Interviewer: The target is phosphoribosylformylglycinamidine synthase subunit PurS, from an unclassified Synechococcus.

Target sequence: MPRFQARVLVQLRPSVLDPAGEAASAAAQRLGVDGIAHLRIGKAVELELEAPDEAEARRRVELLSDRLLANPVIENWTLELSQS

Starting nanobody, numbered sequentially along its chain: QVQLQESGGGLVQAGGSLRLSCAASGGTDSIVIMAWFRQAPGKAREFAAGIGVYLDYTDYEDSVKGRFTISRDNAKNTMYLQMNSLKPEDTAVYYCAASKTFYRNDAPKSEYYDYWGKGTQVTVSS

Modelled complex:
Amino acid sequence: MPRFQARVLVQLRPSVLDPAGEAASAAAQRLGVDGIAHLRIGKAVELELEAPDEAEARRRVELLSDRLLANPVIENWTLELSQS
Amino acid sequence: QVQLQESGGGLVQAGGSLRLSCAASGGTDSIVIMAWFRQAPGKAREFAAGIGVYLDYTDYEDSVKGRFTISRDNAKNTMYLQMNSLKPEDTAVYYCAASKTFYRNDAPKSEYYDYWGKGTQVTVSS
Repeated sequence: MPRFQARVLVQLRPSVLDPAGEAASAAAQRLGVDGIAHLRIGKAVELELEAPDEAEARRRVELLSDRLLANPVIENWTLELSQS
Repeated sequence: QVQLQESGGGLVQAGGSLRLSCAASGGTDSIVIMAWFRQAPGKAREFAAGIGVYLDYTDYEDSVKGRFTISRDNAKNTMYLQMNSLKPEDTAVYYCAASKTFYRNDAPKSEYYDYWGKGTQVTVSS
């Protein structure tokens, strides 16, 4: 059965305040790094799975992302998936 | 680069039907949601319907619910909008949109879509 690698990036929605991102932006300013806007910090979830094909692998990881990995009230997610 | 191409627009009498198609190509493997938006003359672009590529998700703007049906053929990378019982107020340019990011509670908002087609005109005569 084919094996897939997936990376799910979960971030706060743009309208939700991100205190860690604000703190990082302020620190970047103090380091002399100018021109930073919209600094956002999120989480990356990496996993491997076996599935009969890419479509089924995507369906399973997207279901996991929607129901478990992201809080749908305040977070969004993206998926990158490749076959091992 | 993801590319979206709409087709199927045209002139139709009130009460009639049209089926729009949106073919997606180029780097589409990361697309998680697609949608139809429409823009009537002098108005803002507004959400009409959205569909998850693999996720079991559909949503409709209230004024089209029951008349429009969104669907997708994943083998062809093509999204469809079946528009029945058309009204003159459905006259608009219809745009296909796609995103790599899933925003369950914000799917109707145009700013969350990364890729857009050029649009196809739908004109409903009275």

Designer: Every structure and binding outcome here is predicted, not measured.

Interviewer: The first mutant changes the binder's D to L at position 29, V to L at 32 and T to I at 101. D29 lies near target E54 and hydrogen-bonds through its backbone to target R58. V32 rests on target W77, and T101 on target N76 and T78. Does this improve or worsen binding?

Designer: The prediction is that it worsens it, so the starting design remains our template, the best so far. No reliable pose emerges, and the loss can't be assigned to any one replacement.

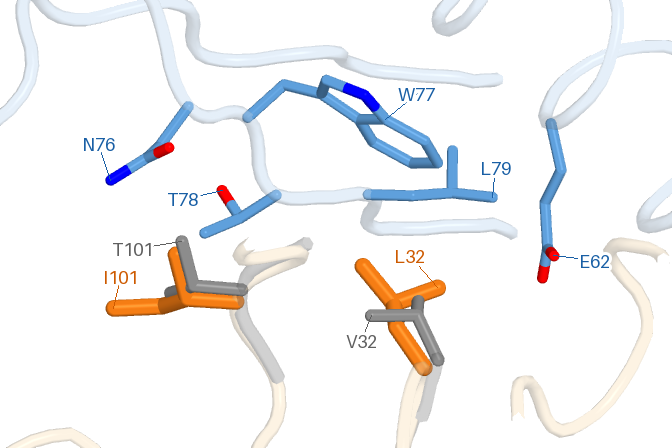
V to L at 32 and T to I at 101, old side chains gray and new orange, with target E62, N76, W77, T78 and L79 in blue. Only one of the repeated predictions is pictured each time, with dashes for its possible hydrogen bonds; the text follows the consensus of the predictions, so the two can differ.

Interviewer: Consider S to I at position 30, in CDR1, where the serine just grazes target R58 and L79. Does it raise, lower or preserve binding?

Designer: It preserves predicted binding, and the template stays. The isoleucine finds no lasting contact, so its extra hydrophobic surface probably goes unused.

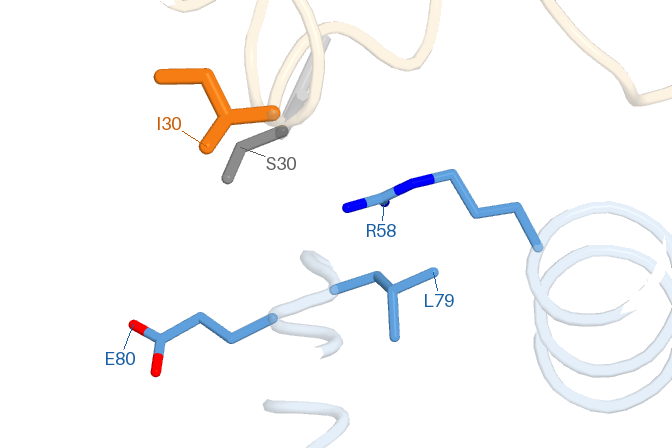
S to I at 30, with target R58, L79 and E80.

Interviewer: Will T to I at position 101 alone, where the threonine meets target N76 and T78, let the binder engage more strongly?

Designer: No, about as strongly in the model, so T101 stays. Isoleucine, also beta-branched, rests on the same two residues, and binder D29 is no longer close to target E54. This replacement alone doesn't account for the first mutant's loss.

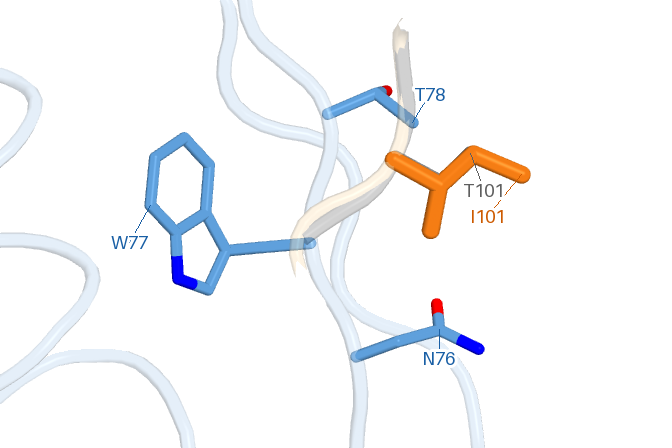
T to I at 101, with target N76, W77 and T78.

Interviewer: Does binding get worse or better with D to N at position 29, V to T at 53 and A to I at 107? D29 sits by target E54 and R58, while the other two have no steady partner.

Designer: Better, the prediction says, and this becomes the template. N29 keeps the backbone bond to target R58, and T53 brushes target E62, while I107 makes no steady contact. Binder R104 gains packing on target P72, and binder Y112 leaves target P14. Removing a negative charge beside E54 may help, but the three replacements aren't separated here.

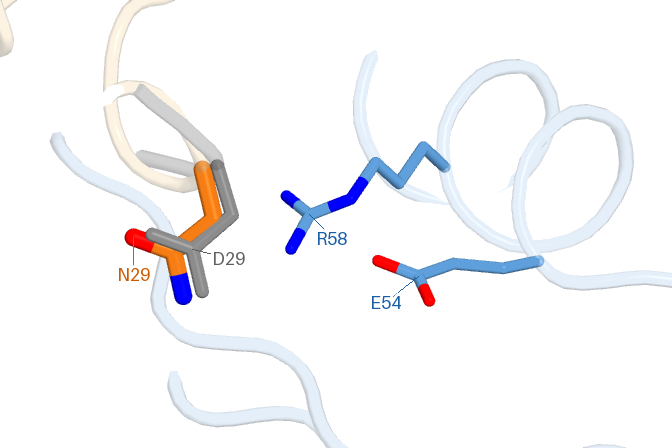
D to N at 29, with target E54 and R58.

Interviewer: Next come Y to N at position 54, R to N at 104 and D to W at 106. Y54 lies along the target helix at A55, R58, R59 and E62. R104 touches target P72 and forms a salt bridge with target D66, while D106 forms one with target R13. Is binding improved or worsened?

Designer: Greatly worsened, as computed, with no dependable pose. Giving up an aromatic ring and both charge pairs could explain it, though their shares are unknown.

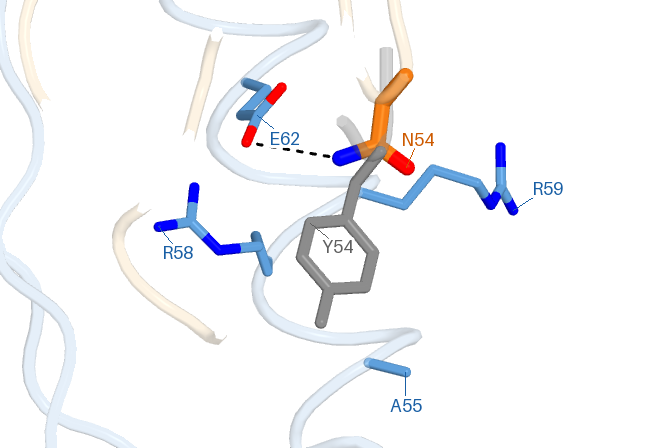
Y to N at 54, with target A55, R58, R59 and E62.

Interviewer: Consider T to Y at position 53, where the CDR2 threonine lightly touches target E62. Does it raise, lower or preserve binding?

Designer: It lowers predicted binding. The tyrosine makes no consistent contact with the target. The loop may accommodate a small side chain more easily, but the contacts don't settle the cause.

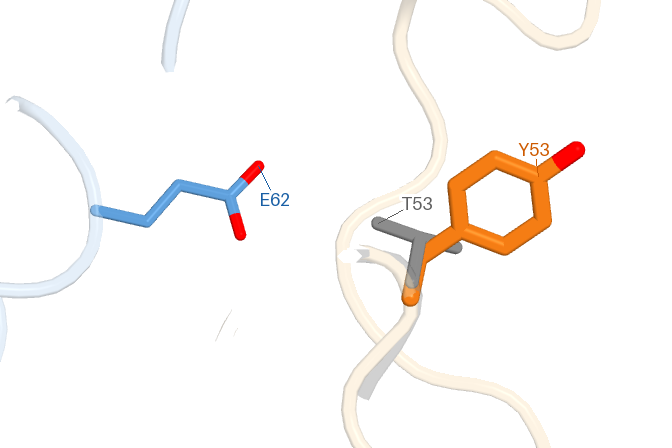
T to Y at 53, with target E62.

Interviewer: Take N to A at position 29, Y to D at 54 and F to S at 102. N29 bonds to target R58, Y54 covers the helix, and F102 both leans on target W77 and pairs with its backbone. Will the binder engage more strongly?

Designer: No, it's expected to engage far less strongly, and it can't be placed with confidence. Replacing two aromatic rings with small polar groups plausibly strips away packing on both helix and strand.

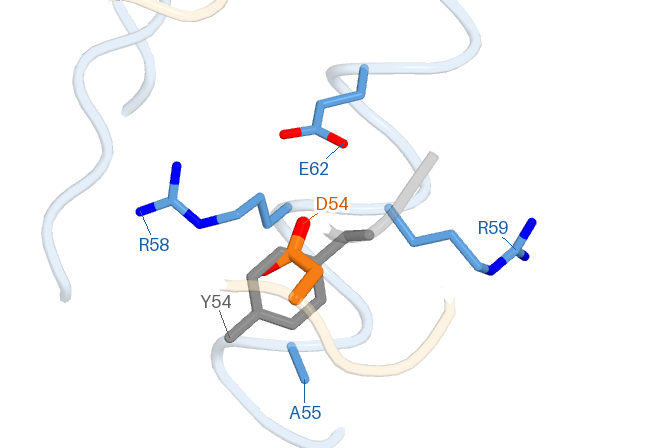
Y to D at 54, with target A55, R58, R59 and E62.

Interviewer: Binder L55 nestles against target E62, L63 and D66, with a backbone hydrogen bond to E62. Is binding worse or better with L to K at position 55?

Designer: Much worse, by the prediction, which finds no convincing pose. Lysine might seem suited to two acidic neighbours, but leucine probably fills a partly buried spot, where a charged group would pay heavily for shedding water.

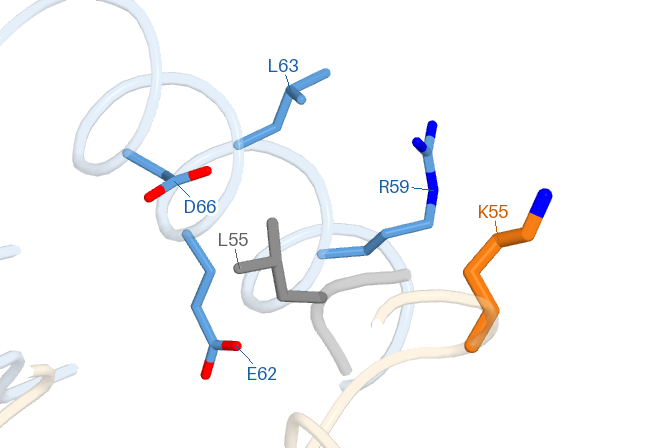
L to K at 55, laid onto the template's pose, with target R59, E62, L63 and D66.

Interviewer: Does R to S at position 104 improve or worsen binding? That CDR3 arginine pairs with target D66 and lies against target P72.

Designer: It worsens modelled binding. The serine hydrogen-bonds to the backbone of P72, and its own backbone bonds to target R13. Those bonds apparently don't repay the lost salt bridge and packing.

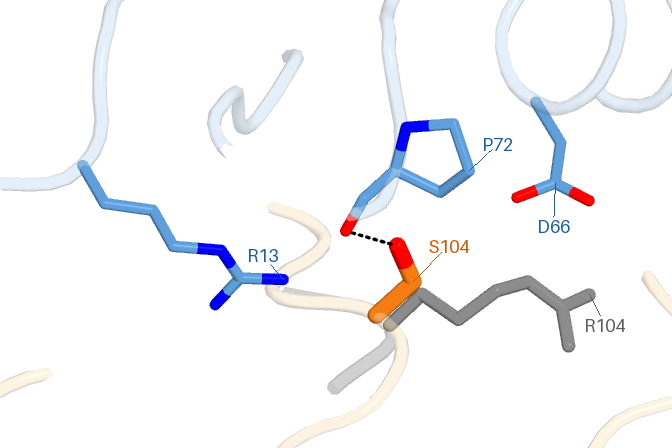
R to S at 104, with target R13, D66 and P72.

Interviewer: Consider Y to H at position 54, R to W at 104 and N to Y at 105. The old residues respectively cover the target helix, pair with target D66 and bond to the backbone of target P72. Does binding rise, fall or hold?

Designer: It falls sharply in the prediction, leaving no trustworthy pose. A smaller ring on the helix, a missing charge and extra bulk near P72 could each contribute.

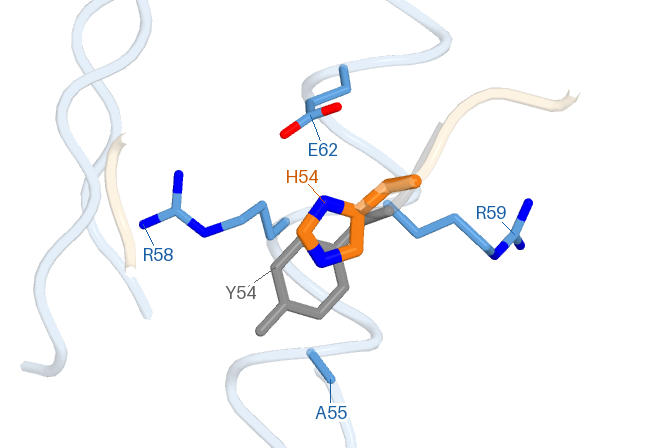
Y to H at 54, with target A55, R58, R59 and E62.

Interviewer: Now N to D at position 29, K to R at 100 and T to E at 101. N29 bonds to target R58, K100 skims the target strand from W77 to L79, and T101 sits on target N76 and T78. Will this mutant engage more strongly?

Designer: No, far less strongly, as modelled, and its placement is uncertain. It restores an acid near target E54 and puts another against the strand. Either might hurt, as might the bulkier arginine.

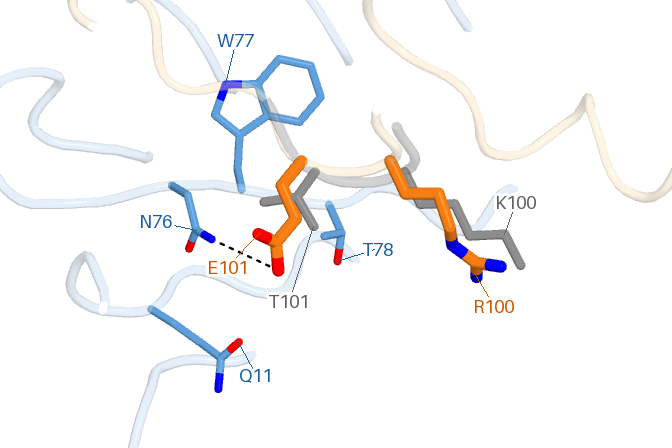
T to E at 101 and K to R at 100, with target Q11, N76, W77 and T78.

Interviewer: Does binding get worse or better with V to I at position 32, where the valine contacts target W77?

Designer: Worse, going by the prediction. Isoleucine still meets W77, and binder Y112 regains target P14, but binder L55 loses its backbone bond to target E62. One extra carbon may be enough to nudge the neighbouring loop.

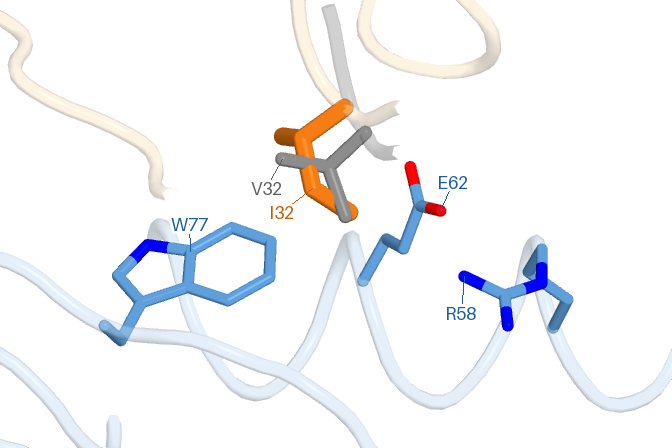
V to I at 32, with target R58, E62 and W77.

Interviewer: What about L to E at position 55, Y to I at 103 and R to H at 104? L55 contacts target E62, L63 and D66, Y103 target N76, and R104 target D66 and P72. Do they improve or worsen binding?

Designer: They're predicted to worsen it greatly, with no settled pose. Glutamate would face two target acids, and mostly neutral histidine is a poor salt-bridge partner, though neither effect is isolated.

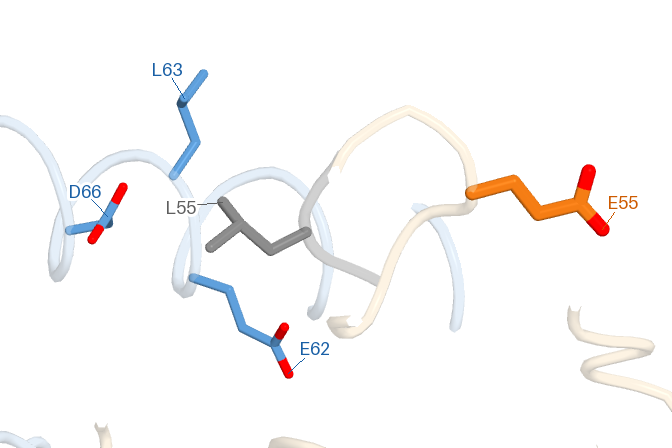
L to E at 55, laid onto the template's pose, with target E62, L63 and D66.

Interviewer: Consider Y to R at position 103, where the tyrosine lies against target N76. Does it raise, lower or preserve binding?

Designer: It raises predicted binding, and R103 joins the template. Arginine keeps the packing on N76, while binder T101 loses it. No new salt bridge appears, so the contacts leave the gain unexplained.

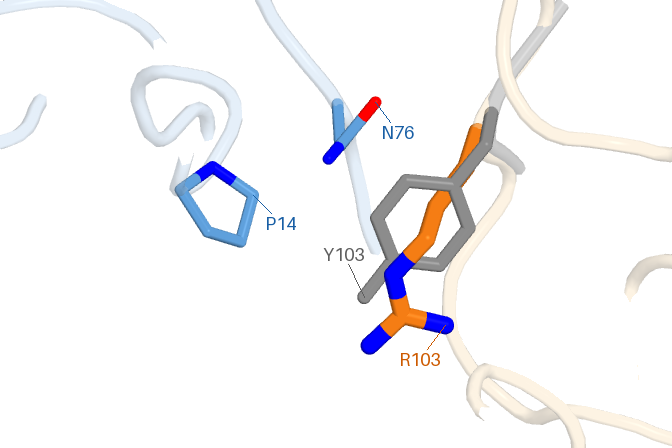
Y to R at 103, with target P14 and N76.

Interviewer: Binder N29 holds target R58 through a backbone hydrogen bond. Will N to L at position 29 let the binder engage more strongly?

Designer: Yes, far more strongly in the model, making this the template. Leucine keeps that bond and tucks against target E54, R58, L81 and S82. The backbones of binder T28 and I31 now also bond to R58, and binder S30 bonds to the backbone of L81. Binder K109 is no longer near the like charge of target R13, though binder L55 loses its bond to target E62 and its contact with target L63.

Leucine probably anchors CDR1 between helix and strand. The first mutant also carried it, so other residues can apparently mask a useful replacement.

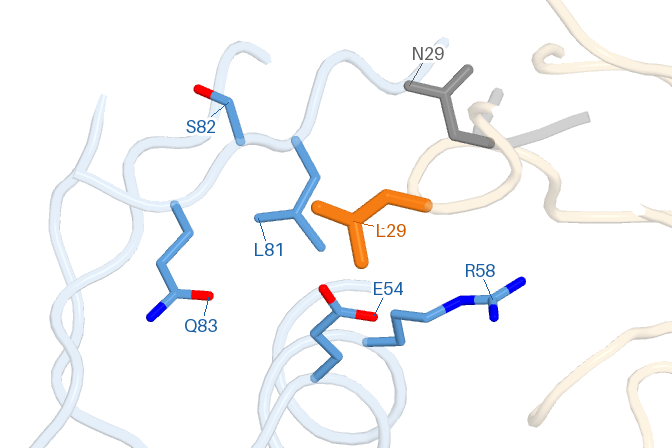
N to L at 29, with target E54, R58, L81, S82 and Q83.

Interviewer: In this template, L55 rests on target E62, D66 and W77. K100 pairs backbones with target L79 and forms a salt bridge with target E80, while R104 still holds target D66 and P72. Is binding worse or better with L to Y at position 55, K to R at 100 and R to F at 104?

Designer: Far worse, as computed, and no credible pose is found. Crowding at 55 and the lost bridge to D66 are plausible causes, but the replacement at 100 can't be excluded.

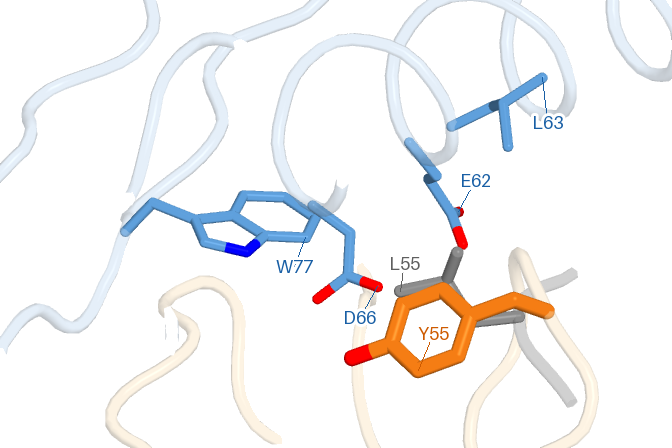
L to Y at 55, laid onto the template's pose, with target E62, L63, D66 and W77.

Interviewer: Binder T53 now hydrogen-bonds to target E62. Does T to V at position 53 improve or worsen binding?

Designer: Neither; the prediction looks neutral, and T53 stays. Valine has a similar shape without the hydroxyl and only grazes target R58 and E62, suggesting that the hydrogen bond adds little.

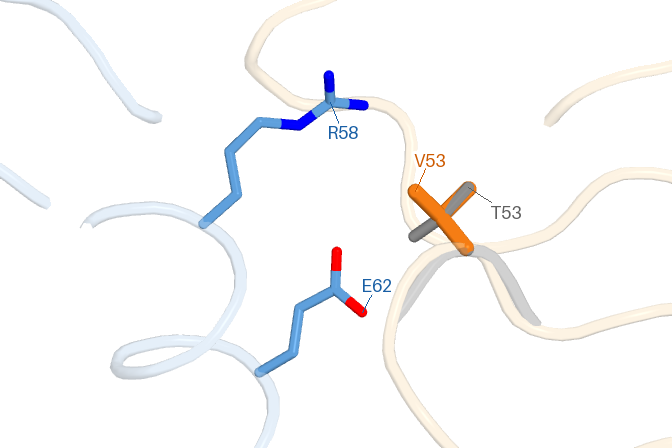
T to V at 53, with target R58 and E62.

Interviewer: Consider V to A at position 32, where the valine now fits against target E62, W77 and L79. Does it raise, lower or preserve binding?

Designer: It lowers predicted binding steeply. Alanine scarcely reaches E62. Binder T28 loses its bond to target R58, and binder L29 its packing on target R58 and L81, although binder Y112 regains target P14. Valine seems to support the surrounding loop's fit.

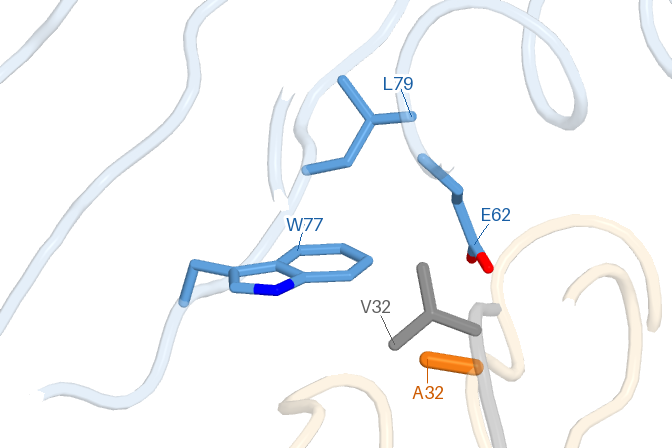
V to A at 32, with target E62, W77 and L79.

Interviewer: Which design comes out best overall?

Designer: The one carrying D to L at position 29, V to T at 53, Y to R at 103 and A to I at 107. It's predicted to bind far better than the start, with a confidently modelled interface.

Its sequence: QVQLQESGGGLVQAGGSLRLSCAASGGTLSIVIMAWFRQAPGKAREFAAGIGTYLDYTDYEDSVKGRFTISRDNAKNTMYLQMNSLKPEDTAVYYCAASKTFRRNDIPKSEYYDYWGKGTQVTVSS

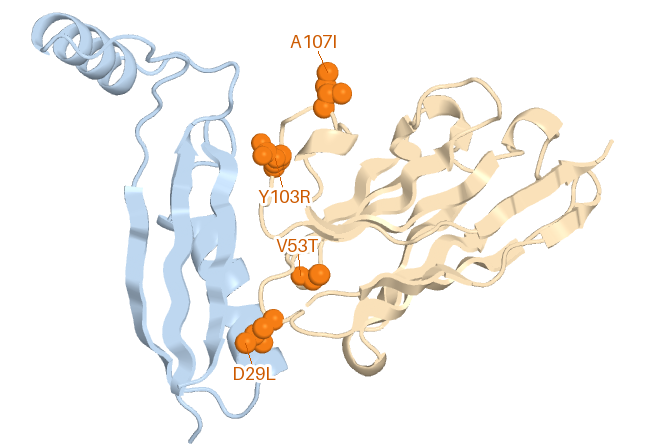
The final complex, target pale blue and binder pale orange, with side chains that differ from the start as orange spheres.

Interviewer: So what does this target want from a binder?

Designer: The predictions favor well-fitted hydrophobic side chains against its helix and strand. That means leucine at binder position 29, by target R58 and L81, valine at 32, by target W77, and leucine at 55, by target E62 and D66. They also favor arginine at 104, to pair with D66, and at 103, for less obvious reasons. Position 53 suits a small residue, threonine or valine.

The modelled interface also uses binder Y54 on the helix, and binder K100 and F102 pairing with the strand's backbone. Binder N105 and D106 supply polar contacts around target R13. These five change only in combinations, so their individual importance is less certain.

The predictions argue against resizing V32, putting lysine at 55 or a bulky ring at 53, and giving up the salt bridge at 104. Nearby acids on the target aren't reason enough to trade good packing for a positive charge.